Mutating a minibinder against a PadR family regulator

The target is a PadR family transcriptional regulator from the TACK group.

Target sequence: MIAMCGGKNCSHGGGCHGEERHICLKEVPVRGLLHLFILSLVKNGYVYGAEIYRALREKCGVEAPKALIYGLLRRMEHAGLIASSWDVEGGGPARRKYVISEEGLDYLKDSVENLRKAKGLIDILLTGNMGKQA

Starting minibinder sequence: MSDEELRELFMRAAERVAERFLRRYDGGNPERAERLEEAMERAIDKVADGFVKEYAARTGRSEEEVEDLILLYLEMFLDELEEAARQ

The two are predicted to dock like this:
């Protein structure tokens, strides 16, 4: 279970295996970023679970199980990053409406800044700018 | 089939899946519990996908419209499941 994070703590299979091939270059740990995509969507006005699910797929190119998305929304609410309320229209079924909290905004800003730093390190690796000079 | 009937059928199907997984859980190893929960979520997701396709085909409604209904019912179900687990 160590291979769940992005960055240098990621555990690689390491081996050349048919389906697993050279995972280090092709494996992108999108699952570790999923809650940040959700926070960003909620910040930008996607306030119902159905909207968030579809936007993840259509705008972010992220395919995740429906139940996983709702589980994350629940965990983020319990952590105080988002809040929800019921949106009722008379006698019809209510829909849960999500809004980002002040804590969620701060968390998102800090996380995005850390991702920018990580991207810079990744760019160094990818460009090969690690040569020894004479 | 009405939206209310769809809701009832979906909720029962999701319940049956959850019961199957929860009976296997029985307060064991935390790592096993987490894997079992993930497996349950994937199984419920497959049920949801099946209901979207089947109900859209039967009613002539768009899959997007039916998906919105199923997503709502799934959210309700997961709320109920979490509340029951707090007991």
């Amino acid at each position: 279970m160590i291979a769940m994070c992005g960055g240098k703590n990621c555990s690689h299979g390491g081996g050349c295996h048919g389906e697993e091939r050279h995972i280090c270059l092709k494996e992108v740990p999108v699952r570790g970023l999923l809650h940040l995509f959700i926070l960003s969507l909620v910040k930008n006005g996607y306030v119902y679970g159905a909207e968030i699910y579809r936007a993840l797929r259509e705008k972010c190119g992220v395919e995740a199980p429906k139940a996983l998305i709702y589980g994350l929304l629940r965990r983020m609410e319990h952590a105080g990053l988002i809040a929800s309320s019921w949106d009722v229209e008379g006698g019809g079924p209510a829909r849960r409406k999500y809004v980002i909290s002040e804590e969620g905004l701060d968390y998102l800003k800090d996380s995005v800044e850390n991702l920018r730093k990580a991207k810079g390190l990744i760019d160094i690796l990818l460009t090969g700018n690690m040569g020894k000079q004479a | 089939m009405s939206d209310e009937e769809l809701r009832e059928l979906f909720m029962r199907a999701a319940e049956r899946v959850a019961e199957r997984f929860l009976r296997r859980y029985d307060g064991g190893n935390p790592e096993r519990a987490e894997r079992l929960e993930e497996a349950m979520e994937r199984a419920i997701d497959k049920v949801a996908d099946g209901f979207v396709k089947e109900y859209a085909a039967r009613t002539g409604r768009s899959e997007e419209e039916v998906e919105d209904l199923i997503l709502l019912y799934l959210e309700m179900f997961l709320d109920e499941l979490e509340e029951a687990a707090r007991q």

All structures and outcomes here are computed rather than measured, and real binding may differ.

Trial 1. What's the binding verdict on Phe51→Met, in the binder's second helix?

Result: Indifferent, with no real change predicted. Neither the aromatic ring nor the flexible methionine keeps in contact with the target, which may be why the swap matters so little. The starting sequence remains the working design.

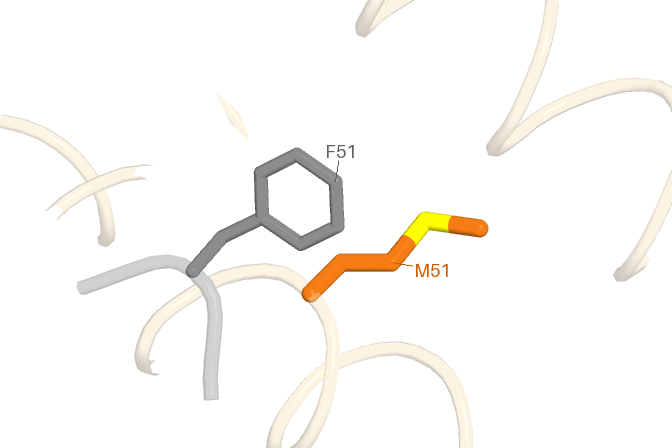
Phe51→Met is shown with the old side chain gray and the new one orange; target residues, blue in close-ups, are too distant to appear here. Dashes in these pictures mark polar contacts in a single prediction; the description keeps to bonds found in a majority of the models.

Trial 2. Is the variant with Asp49→Tyr in the second helix and Glu82→Gln in the third predicted to strengthen or weaken binding?

Result: Predicted to weaken it greatly. In the working design, Asp49 forms a salt bridge with target Lys66, while Glu82 pairs with target Arg74 and hydrogen-bonds to target His78. The variant cannot be placed reliably on the target. Losing the negative charges is a plausible cause, though the two effects cannot be separated. Both mutations are dropped.

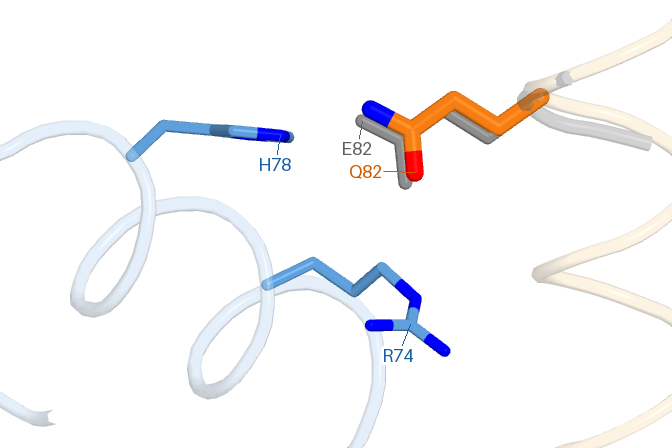
Glu82→Gln is shown with target Arg74 and His78, the variant laid onto the earlier design's pose.

Trial 3. Would Glu67→Arg, in the third helix, hurt how this binder sticks to the target?

Result: Yes, it's predicted to hurt badly. Glu67 makes salt bridges with target Arg57 and Lys66, and with arginine in its place no dependable bound arrangement emerges. A positive side chain is probably repelled by the same basic residues that attract the glutamate, so Glu67 stays.

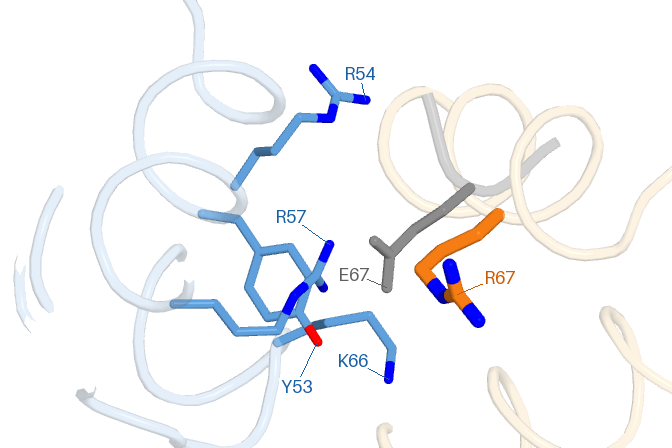
Glu67→Arg is shown among target Tyr53, Arg54, Arg57 and Lys66.

Trial 4. What's the likely effect of Leu72→Phe together with Met76→Ile, both in the third helix?

Result: Likely no real change in predicted binding. Leu72 rests on target Pro93, and phenylalanine also reaches target Trp86 and Ala94. Ile76 meets the same tryptophan, whereas Met76 has no lasting contact. The second helix gains some packing too, but binder Glu67 loses its salt bridge to target Arg57, and binder Leu71 and Leu74 give up some packing. The gains and losses may cancel, and neither mutation is kept.

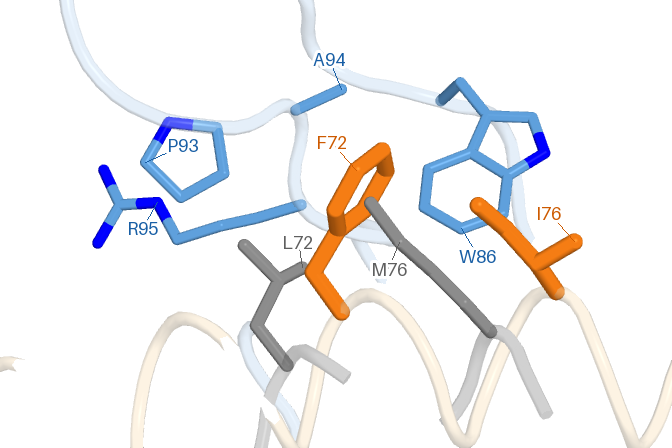
Leu72→Phe and Met76→Ile are shown with target Trp86, Pro93, Ala94 and Arg95.

Trial 5. What's the verdict on Glu75→Gln, in the third helix?

Result: Unfavorable, with weaker binding predicted. Glu75 lies against target Tyr70 and hydrogen-bonds to target Tyr98. Glutamine has nearly the same shape, yet leaves the binder's placement uncertain, which suggests that the negative charge matters here. The mutation is dropped.

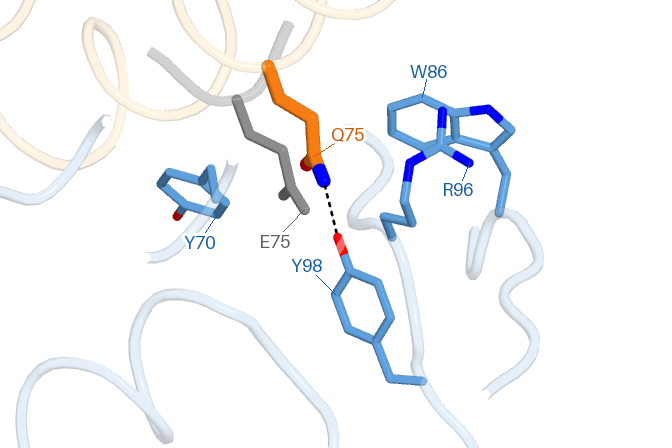
Glu75→Gln is shown with target Tyr70, Trp86, Arg96 and Tyr98.

Trial 6. Is Val52→Ile, in the second helix, predicted to strengthen or weaken binding?

Result: Predicted to strengthen it. Valine makes no consistent contact, while isoleucine, larger by one carbon, lies against target Lys66. Binder Ile44 also settles against target Ala67, although binder Glu67 lets go of target Lys66 and binder Leu71 leaves target Tyr53. Lysine has a hydrocarbon stem below its charged tip, and covering that stem may supply the benefit. Ile52 enters the working design.

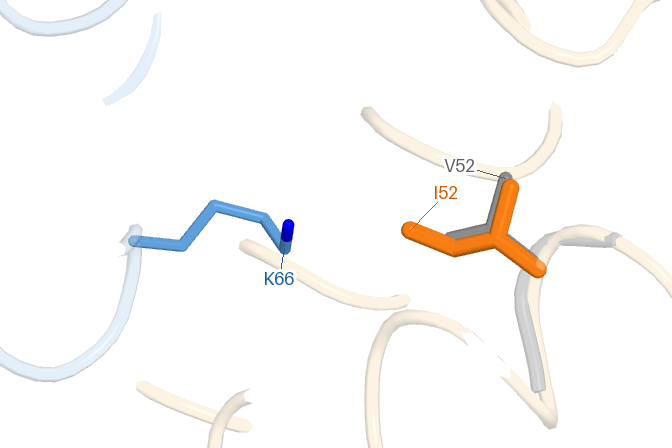
Val52→Ile is shown beside target Lys66, the old binder laid onto the new pose.

Trial 7. Would Glu75→Gly hurt the binder's hold on the target?

Result: Yes, it's predicted to hurt a great deal. Glu75 now lies against target Tyr70 and Arg96 and hydrogen-bonds to target Tyr98, whereas glycine only grazes Tyr70. The second helix also loses contacts with target Lys66 and Ala67. Glycine removes both charge and bulk, and its flexibility may loosen the third helix. It is not kept.

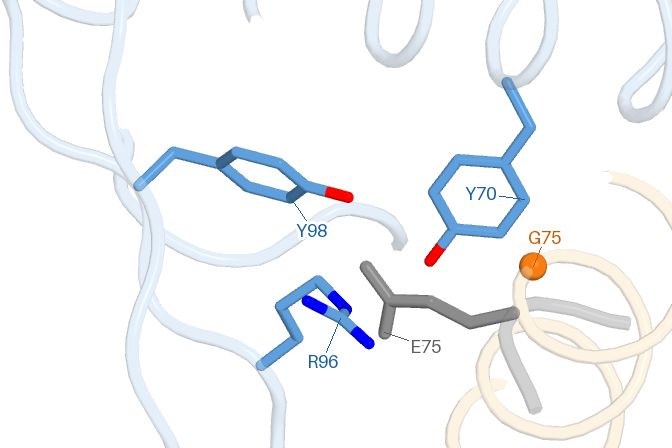
Glu75→Gly is shown with target Tyr70, Arg96 and Tyr98.

Trial 8. What's the likely effect of Arg42→Lys in the second helix combined with Leu78→Lys in the third?

Result: A large loss in predicted binding. Arg42 sits near the like-charged target Arg31, and Leu78 rests on target Tyr70. The variant has no trustworthy docked position. Putting a charge where leucine covers an aromatic ring looks the more disruptive change, but neither mutation is tested alone. Both are discarded.

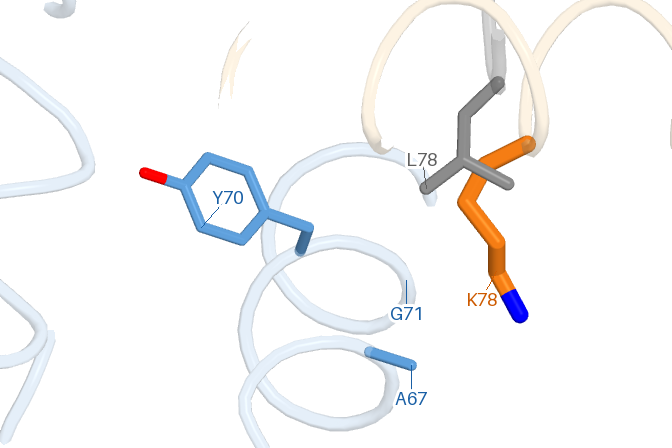
Leu78→Lys is shown with target Ala67, Tyr70 and Gly71.

Trial 9. What's the binding verdict on Asp49→Lys?

Result: Strongly unfavorable, with much weaker binding expected. The salt bridge to target Lys66 disappears, and the new lysine hardly meets that residue. Binder Asp45 also loses its bridge to the same lysine and its hydrogen bond to the backbone of target Ala67. Binder Glu67 regains a bridge to target Lys66, but that apparently cannot make up for reversing the charge. Asp49 stays.

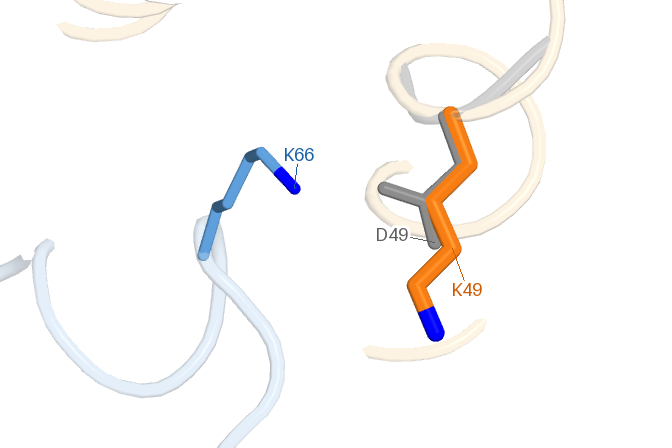
Asp49→Lys is shown beside target Lys66, the old binder laid onto the new pose.

Trial 10. Is the Arg42→Ala variant predicted to strengthen or weaken binding?

Result: Predicted to weaken it. Alanine removes the positive charge near target Arg31 and makes no lasting contact of its own. Binder Ile44 slips off target Ala67, while binder Leu71 picks up target Tyr53. Relieving a repulsion would ordinarily help, so the contacts do not readily explain this outcome. Arg42 is retained.

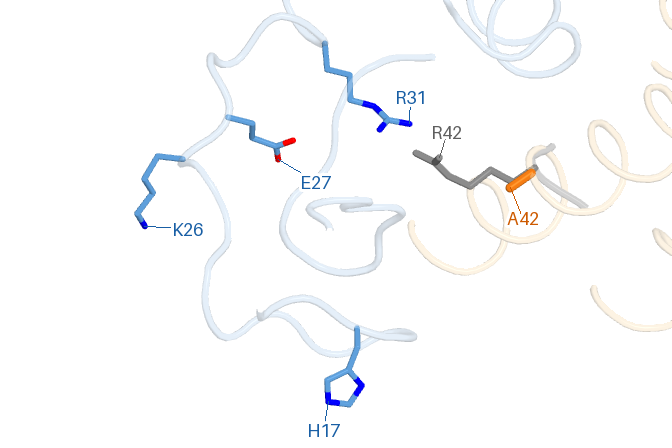
Arg42→Ala is shown with target His17, Lys26, Glu27 and Arg31.

Trial 11. Would Gly27→Pro, in a binder loop, together with Glu75→Asp hurt binding?

Result: No, the pair is predicted to help. Asp75 gives up the hydrogen bond to target Tyr98 but forms salt bridges with target Arg74 and Arg96, and lies against target Tyr70, Trp86 and Arg96. The shorter side chain seems to place its charge better between the arginines. Position 27 has no regular target contact before or after, though proline could stiffen the loop, so the credit cannot be assigned to one mutation. Both join the working design.

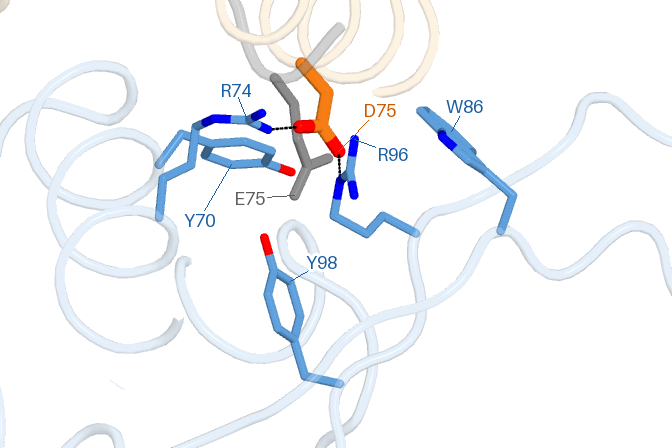
Glu75→Asp is shown with target Tyr70, Arg74, Trp86, Arg96 and Tyr98.

Trial 12. What's the likely effect of Asp45→Glu, in the second helix?

Result: A steep drop in predicted binding. Asp45 nestles against target Pro65 and Lys66, pairs with that lysine's charge, and hydrogen-bonds to the backbone of target Lys66 and Ala67. With glutamate, the bound arrangement becomes uncertain. Backbone hydrogen bonds demand close geometry, so the extra carbon probably carries the carboxylate out of position. Asp45 stays.

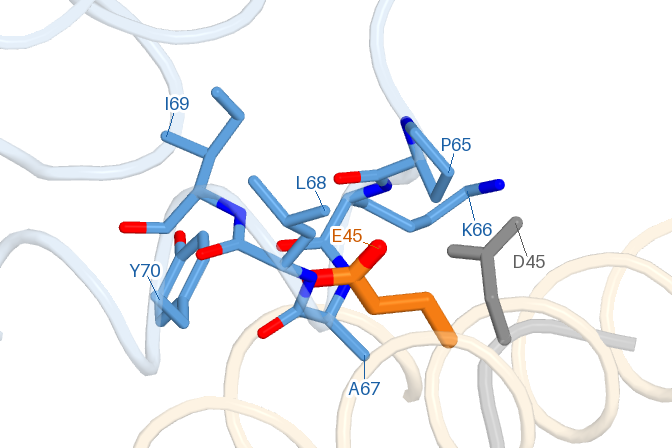
Asp45→Glu is shown with target Pro65 through Tyr70, the variant laid onto the earlier design's pose.

Trial 13. What's the verdict on Asp79→Asn, in the third helix?

Result: Unfavorable, with weaker binding predicted. Asp79 forms salt bridges with target Arg74 and Arg96, while asparagine only touches and hydrogen-bonds to Arg74. The two side chains are similar in size, so the missing charge is the likeliest cause. The working design is unchanged.

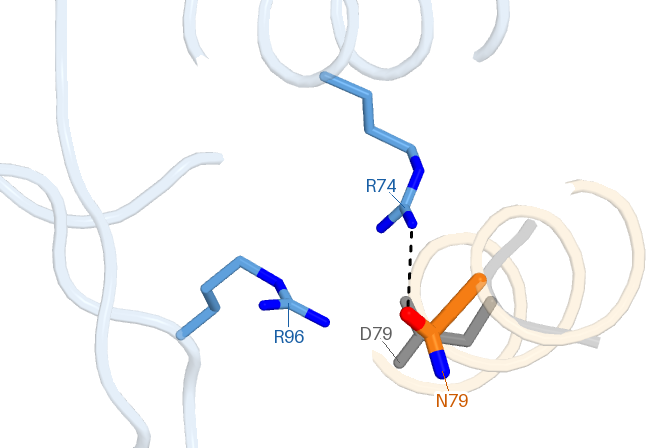
Asp79→Asn is shown with target Arg74 and Arg96, the old binder laid onto the new pose.

Trial 14. Is Arg35→Met, in the second helix, predicted to strengthen or weaken binding?

Result: Neither; predicted binding stays about the same. Arg35 only brushes target Arg21, and methionine finds no regular partner. Binder Glu38 gains contact with target Leu68, to no evident benefit. The position appears peripheral, and the mutation is not adopted.

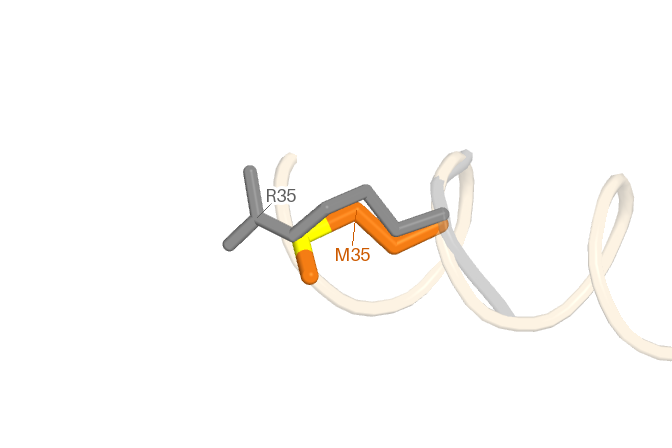
Arg35→Met is shown with the old binder laid onto the new pose and no target residue near enough to draw.

Trial 15. Would Leu72→Trp together with Asp79→Tyr hurt how the binder sticks?

Result: Yes, it's predicted to hurt severely. Leu72 lies against target Trp86 and Pro93. Tryptophan keeps the proline contact, trades target Trp86 for Arg95 and hydrogen-bonds to the backbone of target Ala94. Tyr79 touches target Arg74 and Arg96 but cannot form aspartate's salt bridges, and binder Asp75 loses its own bridge to Arg96. Lost charge pairing would agree with Trial 13, although the bulky tryptophan may contribute. Neither mutation is kept.

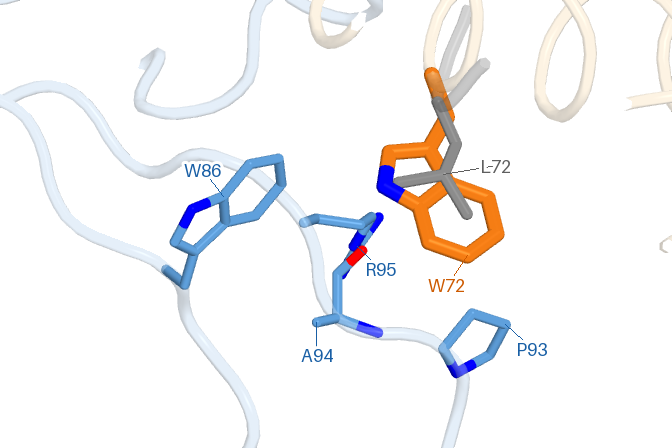
Leu72→Trp is shown with target Trp86, Pro93, Ala94 and Arg95.

Trial 16. What's the likely effect of Asp45→Leu?

Result: A large loss in expected binding. The variant cannot be positioned on the target with any certainty. Leucine branches much as aspartate does, but its side chain can neither accept hydrogen bonds from the target backbone nor pair with target Lys66. Taken with Trial 12, this suggests that the site needs both a carboxylate and a short reach. Asp45 is retained.

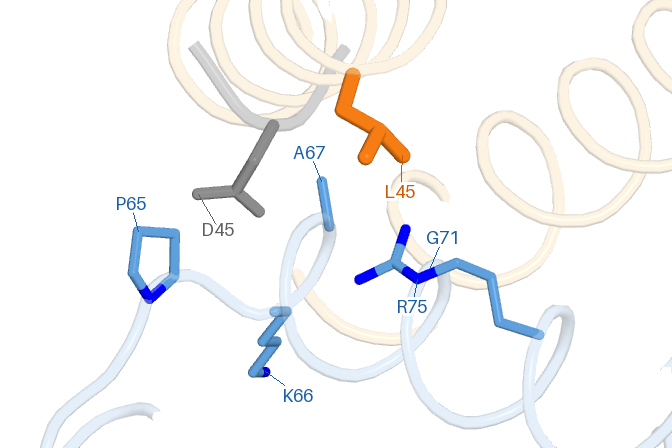
Asp45→Leu is shown with target Pro65, Lys66, Ala67, Gly71 and Arg75.

Trial 17. What's the binding verdict on Glu41→Asp, in the second helix?

Result: Favorable, with stronger binding predicted. Both side chains rest against target Ala67 and Leu68, but aspartate lacks glutamate's salt bridge to target Arg75. Binder Leu74 regains contact with target Lys66, while binder Asp45 loses its hydrogen bond to target Ala67 and binder Asp75 leaves target Trp86. The contacts do not clearly account for the gain. Asp41 joins the working design.

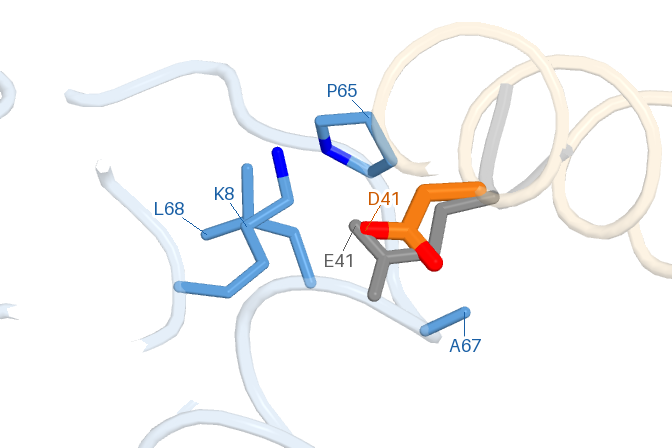
Glu41→Asp is shown with target Lys8, Pro65, Ala67 and Leu68, the old binder laid onto the new pose.

Trial 18. Is the variant with Met11→Lys, in the first helix, and Asp75→Glu predicted to strengthen or weaken binding?

Result: Predicted to weaken it sharply. Glu75 recovers the hydrogen bond to target Tyr98 but forfeits the salt bridges to target Arg74 and Arg96. This fits the preference for aspartate suggested by Trial 11. However, although neither residue at position 11 engages the target, lysine could disturb the binder's own fold, so the cause is not isolated. Both mutations are dropped.

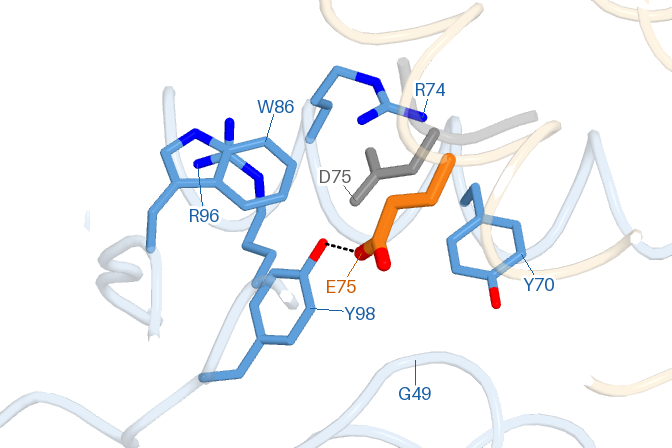
Asp75→Glu is shown with target Gly49, Tyr70, Arg74, Trp86, Arg96 and Tyr98.

The best design overall is the one from Trial 17, carrying Gly27→Pro, Glu41→Asp, Val52→Ile and Glu75→Asp. It is predicted to bind far better than the starting design, and its interface is modelled with confidence.

Final sequence: MSDEELRELFMRAAERVAERFLRRYDPGNPERAERLEEAMDRAIDKVADGFIKEYAARTGRSEEEVEDLILLYLDMFLDELEEAARQ

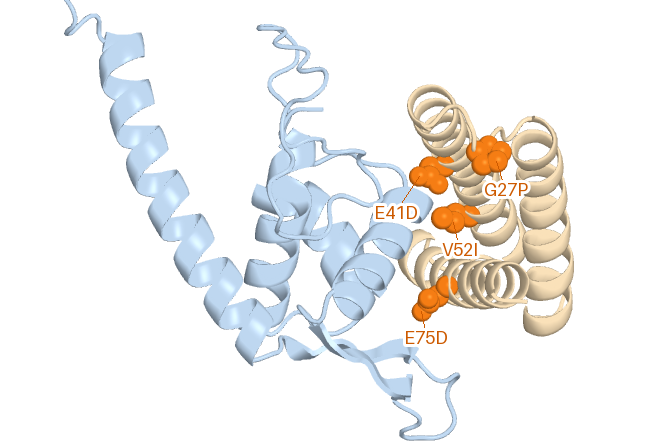
The whole final complex is shown with the target pale blue, the binder pale orange and the side chains that differ from the start as orange spheres.

Against this target, the predictions favor acidic side chains surrounding a strip of leucines. Binder Leu71, Leu74 and Leu78 cover target Tyr70 and its neighbors, while binder Leu72 meets target Trp86 and Pro93. Around them, binder Asp45 and Asp49 pair with target Lys66; binder Glu64, Glu67 and Asp68 with target Arg54; binder Asp75 and Asp79 with target Arg74 and Arg96; binder Glu82 with target Arg74; and binder Glu38 with target Arg31.

Length appears to matter as well as charge. The predictions favor aspartate over glutamate at binder positions 41 and 45, and probably at 75, where that swap is only seen alongside other mutations. They also favor isoleucine at 52, although its target contact does not persist in the final complex, and arginine over alanine at 42. They disfavor positive charges at 49 and 67, neutral replacements at 45, 75 and 79, and possibly lysine at 78. Larger aromatic rings at 72 show no advantage in the combinations tried.